User: A tryptophan sits on a strand of my target, the toxin component of a toxin-antitoxin system from Mobiluncus mulieris, and a nanobody's CDR3 lies against it.

The target sequence is: MSKIIPSAYKHGFTDADILCAWDNYVWQIVEVQEPPKVIRLGYDSKARALEVGGVFDSEDWLIIHAMKARKKYLQQVPMPVRGYLL

The starting nanobody is: QVQLVESGGGLVQAGGSLRLSCAASGRTFSNYDMGWFRQAPGKEREFVAAIYWSDGSTYYADSVKGRFTISRDNAKNTVYLQMNSLKPEDTAVYYCAAHPKDLKYPSYPSVWLYWGQGTQVTVSS

Predicted starting complex, target first:
């Protein structure tokens, strides 16, 4: 199970919202190779598009960031996949 | 430093078989999804196969399904591609790829974090 660290709560999303978007993501973007860091785009339990950032620590993902998805990430989603995002 | 190194490429007659290996170093890749891609001259890099960390399930491009088998040996930190019934259209540079667990859309090259240098496979008629 992915661990959520305090910085991920900065924008007021709950554990349930964050994990819903993280576990059921629609698209994932590589941000940093070392250490591995990604942004996952997914819907929370209230159907809002979130960007959720994670860093891989060799065992599991640490969720470090969560907020309403910004255009800079949404526009990176390939056209065939975009039908699954608002 | 993370490295993926492919080996086992070469020249083979059509109908033959070849086994590629991808040795990973710099960390243990047991928690990673692994994949193979290929690129023929003048073509885009094309998905071949993936093996998932979660349950070891596999996914293949239609063009290789039934002929190619991806597998992994976590103790050796190595992933393999067994290629049977080879055809001239399988001629390409084959690349190993890796990404931390829970990857979706493995057919998109851009979703993969680490790449090997490639190994040439040439299938003659």
């Amino acid at each position: 199970m992915s661990k959520i660290i305090p910085s991920a709560y900065k924008h007021g999303f709950t554990d349930a919202d964050i994990l819903c978007a993280w576990d059921n993501y629609v698209w994932q973007i590589v941000e940093v190779q070392e250490p591995p860091k990604v942004i996952r785009l997914g819907y929370d339990s209230k159907a809002r598009a979130l960007e959720v950032g994670g860093v891989f620590d060799s065992e599991d993902w640490l969720i470090i960031h969560a907020m309403k998805a910004r255009k800079k990430y949404l526009q990176q989603v390939p056209m065939p996949v975009r039908g699954y995002l608002l | 430093q993370v490295q993926l190194v492919e080996s086992g490429g070469g020249l083979v007659q059509a109908g033959g078989s070849l086994r590629l290996s991808c040795a990973a170093s710099g960390r243990t890749f047991s928690n990673y999804d692994m994949g193979w891609f290929r690129q023929a001259p003048g073509k885009e890099r094309e998905f071949v196969a993936a093996i998932y960390w979660s349950d070891g399930s596999t996914y293949y491009a239609d063009s290789v399904k039934g002929r190619f088998t991806i597998s992994r040996d976590n103790a050796k930190n190595t992933v393999y591609l067994q290629m049977n019934s080879l055809k001239p259209e399988d001629t390409a540079v084959y690349y190993c790829a890796a990404h931390p667990k829970d990857l979706k859309y493995p057919s998109y090259p851009s979703v993969w974090l680490y790449w090997g240098q490639g190994t040439q496979v040439t299938v003659s008629s």

How should I read what follows?

Expert: All structures and binding verdicts here are computed, and none has been checked by experiment. Numbering runs sequentially along each chain, with no antibody scheme, so that tryptophan is target W27. Each mutant is built on the best design so far and compared with it. Substitutions are always in the nanobody, in CDR3 unless noted.

User: Nanobody L103 only grazes target Y25 and Q28, while Y108 packs against target W27 and P78. Is L103->H + Y108->F a favourable change?

Expert: No, it is predicted to be strongly unfavourable. H103 brushes the same residues plus target R40. F108 keeps W27 but loses P78, and nanobody Y105 loses target V81. The tyrosine hydroxyl may help seat this edge, though either substitution could be responsible.

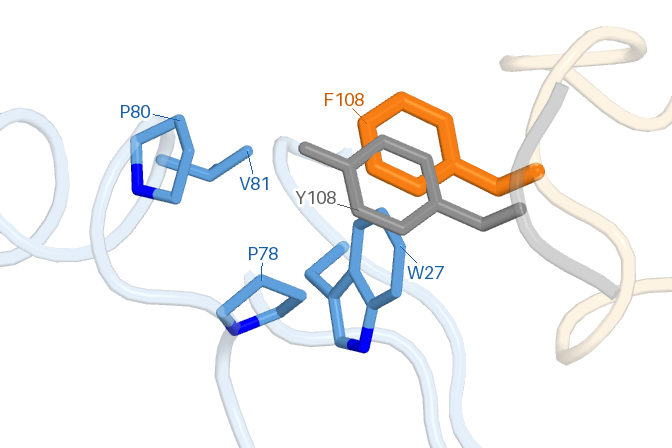
Y108->F near target W27, P78, P80 and V81, with the old side chain gray, the new one orange and target residues blue. Throughout, dashed lines are the polar contacts of just the one model drawn; the description keeps to bonds found in a majority of the models.

User: R27 in CDR1 forms a salt bridge with target E34. Y114 packs on E34 and hydrogen-bonds to it and to the backbone of target Q33. Is R27->V + Y114->T beneficial, detrimental or neutral?

Expert: Highly detrimental, by prediction. No reliable bound arrangement emerges. Valine has no charge and threonine is short, so E34 probably loses both partners at once.

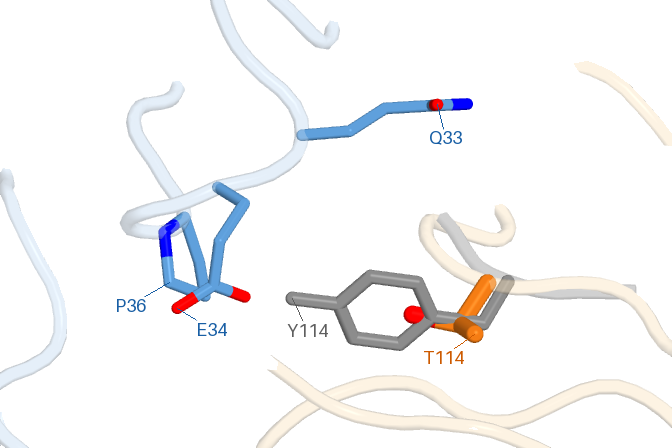
Y114->T beside target Q33, E34 and P36.

User: Y32 in CDR1 rests on target F56, and K104 packs on target Y25 and hydrogen-bonds with its backbone. Does Y32->T + K104->T hold the target more tightly?

Expert: Seemingly not; its predicted grip loosens sharply. T104 still packs and hydrogen-bonds at Y25, but T32 has no stable contact, and nanobody K101 also leaves F56. Uncovering that aromatic ring is a plausible cause, although the substitutions are not tested separately.

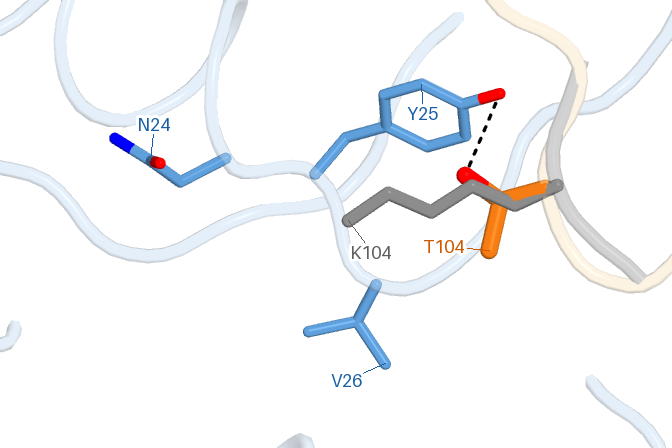
K104->T beside target N24, Y25 and V26.

User: H99 hydrogen-bonds to target Q28. Suppose it is swapped, H99->D. Would that be an upgrade?

Expert: No, a major predicted downgrade, with no convincing placement on the target. Aspartate is shorter and charged, which probably suits neither the bond to Q28 nor the nonpolar target residues nearby, V30, V38 and W61.

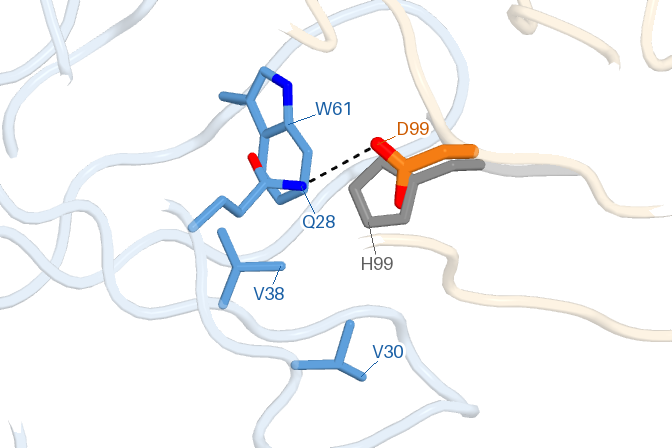
H99->D among target Q28, V30, V38 and W61.

User: Y105 packs against target V26, W27 and V81 and hydrogen-bonds to the V26 backbone. Could you say whether Y105->G is favourable?

Expert: It is predicted to be unfavourable. G105 keeps no lasting contact, and the backbone bond from nanobody D102 moves from target Y25 to R40. Losing the ring likely leaves this hydrophobic patch uncovered and the loop looser.

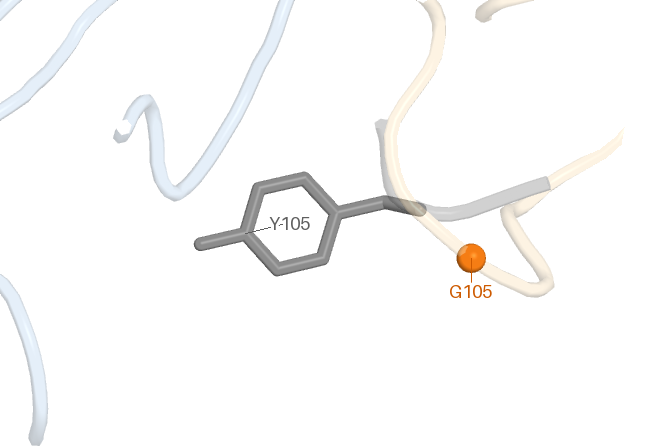
Y105->G, with the old binder laid onto the new pose and no target residue close enough to draw.

User: Y108 lies on target W27 and P78, and Y114 engages target Q33 and E34. Which label fits Y108->I + Y114->L?

Expert: Detrimental, by a wide predicted margin. I108 retains only W27, L114 merely brushes Q33, and nanobody Y105 slips off W27 and V81. These aliphatic side chains seem unable to replace the tyrosines' reach and hydrogen bonding, though the blame cannot be divided.

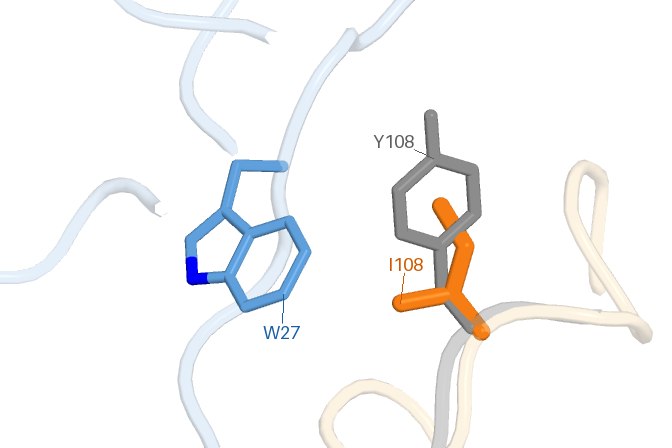
Y108->I near target W27, with the old binder laid onto the new pose.

User: D102 makes a backbone hydrogen bond to target Y25. Does D102->T tighten the hold?

Expert: Seemingly yes; predicted binding improves, and this becomes the best design so far. Yet T102 only grazes Y25, and nanobody K101 loses its packing on target D60 and its backbone bond to W61. The contacts do not explain the gain.

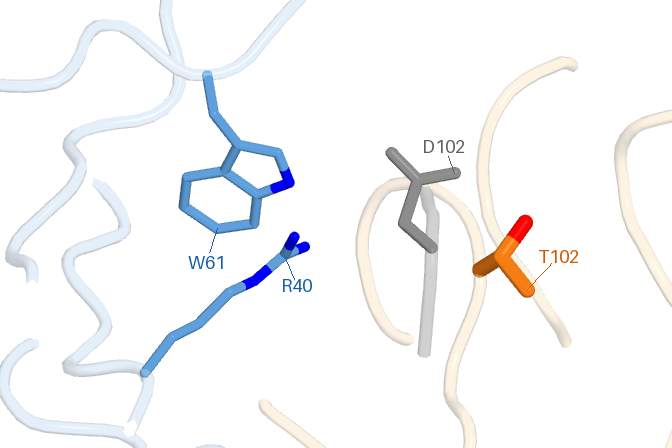
D102->T near target R40 and W61.

User: With T102 in place, L103 still skims target Y25 and Q28, and Y108 packs on target W27, P78 and V81. Would L103->Y + Y108->R be an upgrade?

Expert: No, a steep downgrade in the prediction, which finds no dependable pose. Arginine brings a charge to a largely nonpolar patch, and tyrosine adds bulk at 103. Either might disrupt the fit.

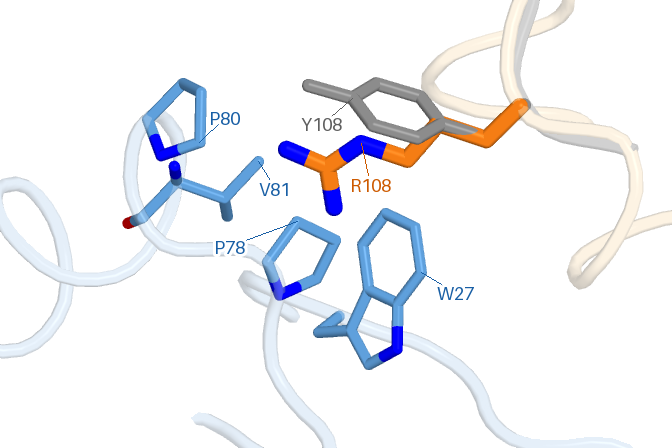
Y108->R near target W27, P78, P80 and V81, with the mutant laid onto the earlier design's pose.

User: Is Y108->V favourable on its own, replacing the ring that meets target W27, P78 and V81?

Expert: No, it is expected to be very unfavourable. V108 touches W27 alone, and nanobody Y105 shifts from V26, W27 and V81 toward target Y25. This isolates position 108, suggesting that tyrosine both spans the patch and supports its neighbour.

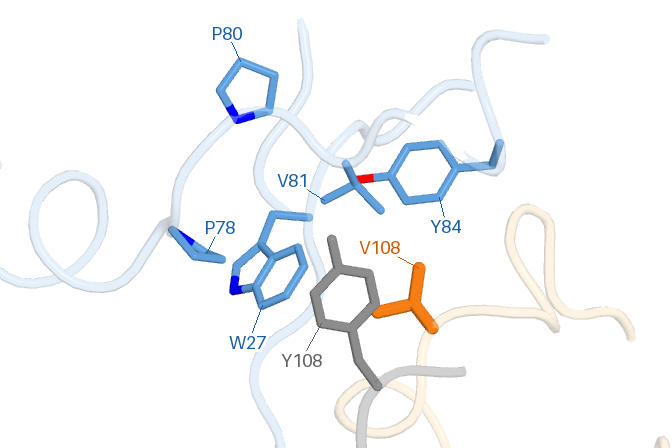
Y108->V near target W27, P78, P80, V81 and Y84.

User: S110 lightly touches target W27 and V30. Choose a label for S110->T.

Expert: Detrimental, according to the prediction. T110 makes the same faint contacts, so they offer no explanation. The extra methyl group might disturb the shape of the loop.

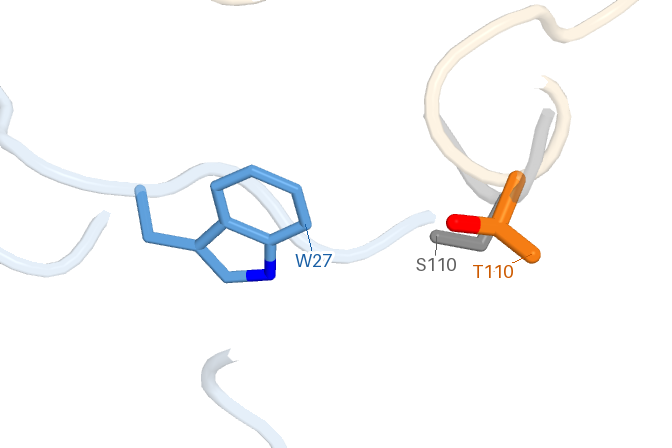
S110->T beside target W27.

User: K101 packs on target F56, hydrogen-bonds to the E59 backbone and forms a salt bridge with D60. Does K101->M hold on more tightly?

Expert: Seemingly not; the modelled grip loosens. M101 packs on D60 and makes a backbone bond to target W61, but the original interactions are gone. Methionine has similar length without the charge, which this acidic loop probably prefers.

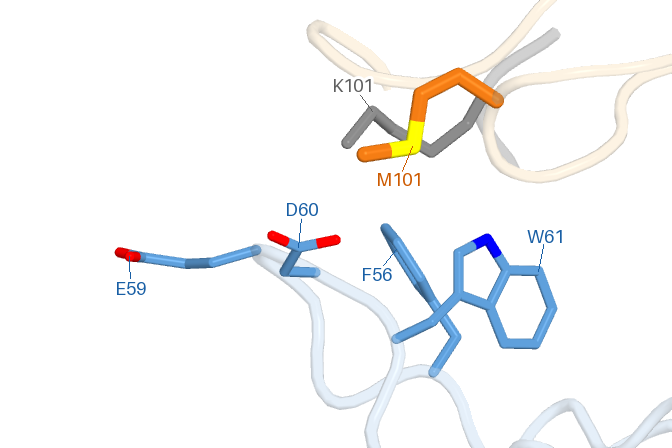
K101->M near target F56, E59, D60 and W61.

User: Y105 packs on target W27 and V81 and bonds to the V26 backbone. L113 packs on target Q33 and P36, with a backbone bond to Q33. Suppose I swap in Y105->F + L113->M. Is that an upgrade?

Expert: Yes, a predicted upgrade, and it becomes the best design so far, with T102 retained. F105 stays on W27 while giving up V26 and V81. M113 keeps leucine's contacts and adds target V30. Flexible methionine may fit that surface better, and the ring at 105 may matter more than its hydroxyl, but neither substitution can take the credit alone.

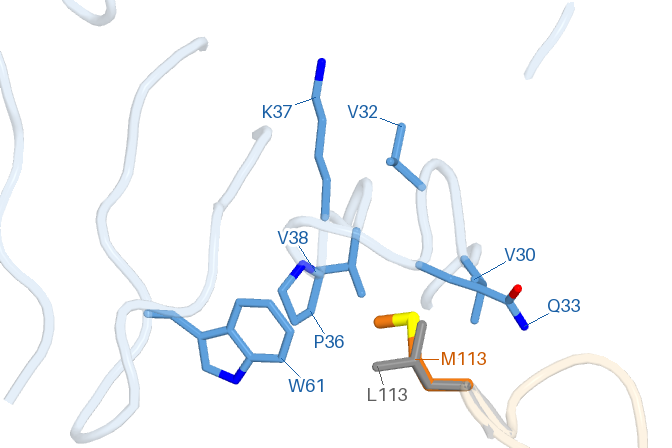
L113->M among target V30, V32, Q33, P36, K37, V38 and W61.

User: In this design, Y108 packs on target W27 and P78. Would you call Y108->A favourable?

Expert: No, the prediction is unfavourable. A108 hardly reaches W27 and loses P78. Nanobody K101 and T102 gain backbone bonds to the target, but these apparently cannot make up for the missing ring.

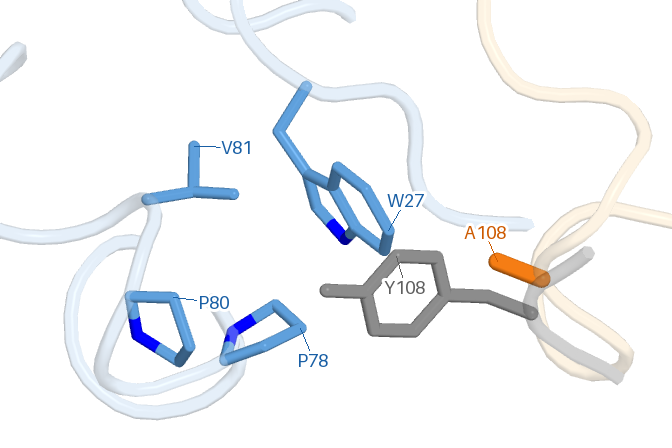
Y108->A near target W27, P78, P80 and V81.

User: K101 now packs on target F56 and W61, bonds to the E59 backbone and pairs with D60. V111 rests on target W27. Is K101->P + V111->L beneficial, detrimental or neutral?

Expert: It is computed to be detrimental. P101 keeps F56 and makes a backbone bond to W61, but loses E59 and the salt bridge. L111 adds target Q28, while nanobody Y108 loses P78. The missing charge would fit the methionine result, though the larger leucine may contribute.

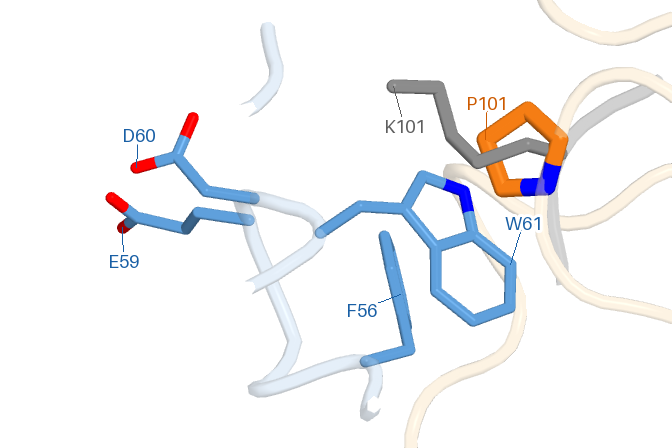
K101->P near target F56, E59, D60 and W61.

User: L103 brushes target Y25 and Q28, and Y108 covers target W27 and P78. Does L103->I + Y108->H grip more tightly?

Expert: Seemingly not; predicted binding weakens. I103 skims only Y25, and H108 keeps W27 without P78. As with the other replacements at 108 that yield a pose, lost reach is a likely factor, although isoleucine's share is unknown.

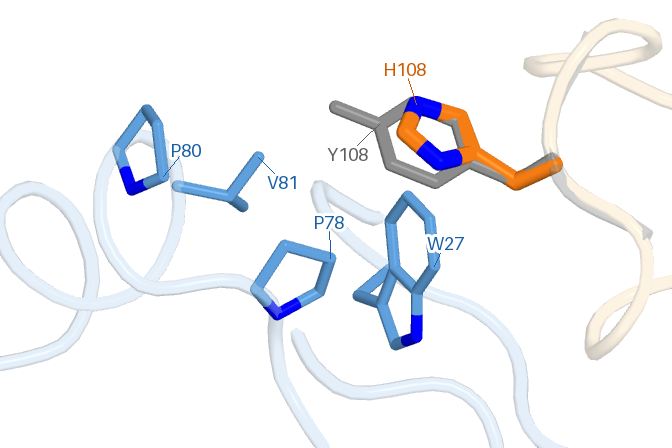
Y108->H near target W27, P78, P80 and V81.

User: P100 packs against target F56 and W61. Would swapping in P100->G be an upgrade?

Expert: No, a severe predicted downgrade, leaving no trustworthy pose. Proline offers a nonpolar ring to those aromatics and restrains the backbone. Glycine probably forfeits both the packing and the preformed loop shape.

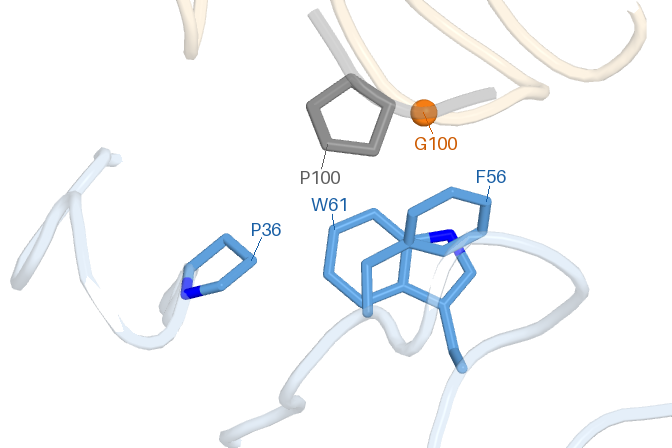
P100->G near target P36, F56 and W61.

User: K104 packs on target Y25 and hydrogen-bonds with its backbone, while P106 has no steady contact. Is K104->F + P106->S a favourable change?

Expert: No, it is modelled as markedly unfavourable. F104 loses the hydrogen bonds and barely meets Y25, S106 grazes target W27, and nanobody F105 comes off W27. Lost polar contacts, a loop relaxed by removing proline, or both could account for it.

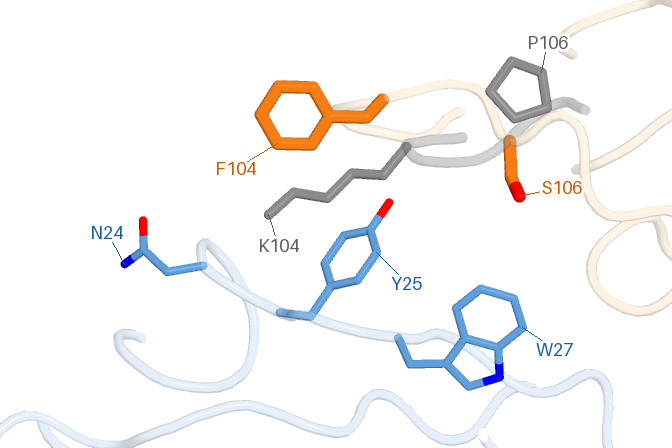
K104->F + P106->S near target N24, Y25 and W27.

User: T102 lightly touches target Y25, and L103 skims Y25 and Q28. What label does T102->W + L103->P get?

Expert: Detrimental, and heavily so in the prediction. W102 gains a backbone bond to Y25, and P103 only grazes that residue. These small contact changes do not explain the drop, though a bulky tryptophan beside a rigid proline might strain the loop.

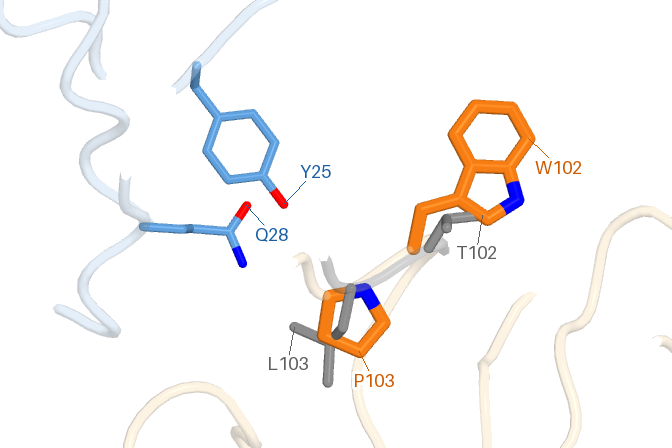
T102->W + L103->P near target Y25 and Q28.

User: Which design is best overall, and what does this target want?

Expert: The best carries D102->T + Y105->F + L113->M. It is predicted to bind better than the starting nanobody, with a confidently modelled interface.

Its sequence is: QVQLVESGGGLVQAGGSLRLSCAASGRTFSNYDMGWFRQAPGKEREFVAAIYWSDGSTYYADSVKGRFTISRDNAKNTVYLQMNSLKPEDTAVYYCAAHPKTLKFPSYPSVWMYWGQGTQVTVSS

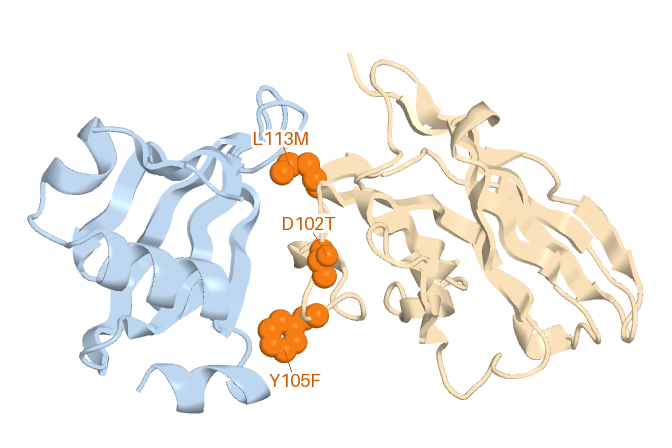
The whole final complex, with the target pale blue, the binder pale orange and side chains that differ from the start as orange spheres.

The predictions favor nonpolar cover for target W27, supplied by nanobody F105, Y108 and V111. Position 105 appears to need a ring, and tyrosine at 108, which also reaches target P78, outperforms every alternative tried. At target F56 and W61, they favor rigid P100 followed by positively charged K101, which pairs with target D60. Nanobody H99 supplies a hydrogen bond to target Q28, and uncharged threonine is preferred to aspartate at 102, for unclear reasons.

Evidence from paired substitutions is less certain. It supports flexible, hydrophobic M113 against target V30, Q33 and P36, positive R27 facing target E34, aromatic Y114 at Q33, aromatic Y32 on F56, and hydrogen-bonding K104 at Y25.

The predictions argue against shrinking the ring at 108, putting glycine at 100 or 105, placing an acid at 99, or removing the charge at 101. Even a lightly touching position such as nanobody S110 can be sensitive, so a small change there should not be assumed harmless.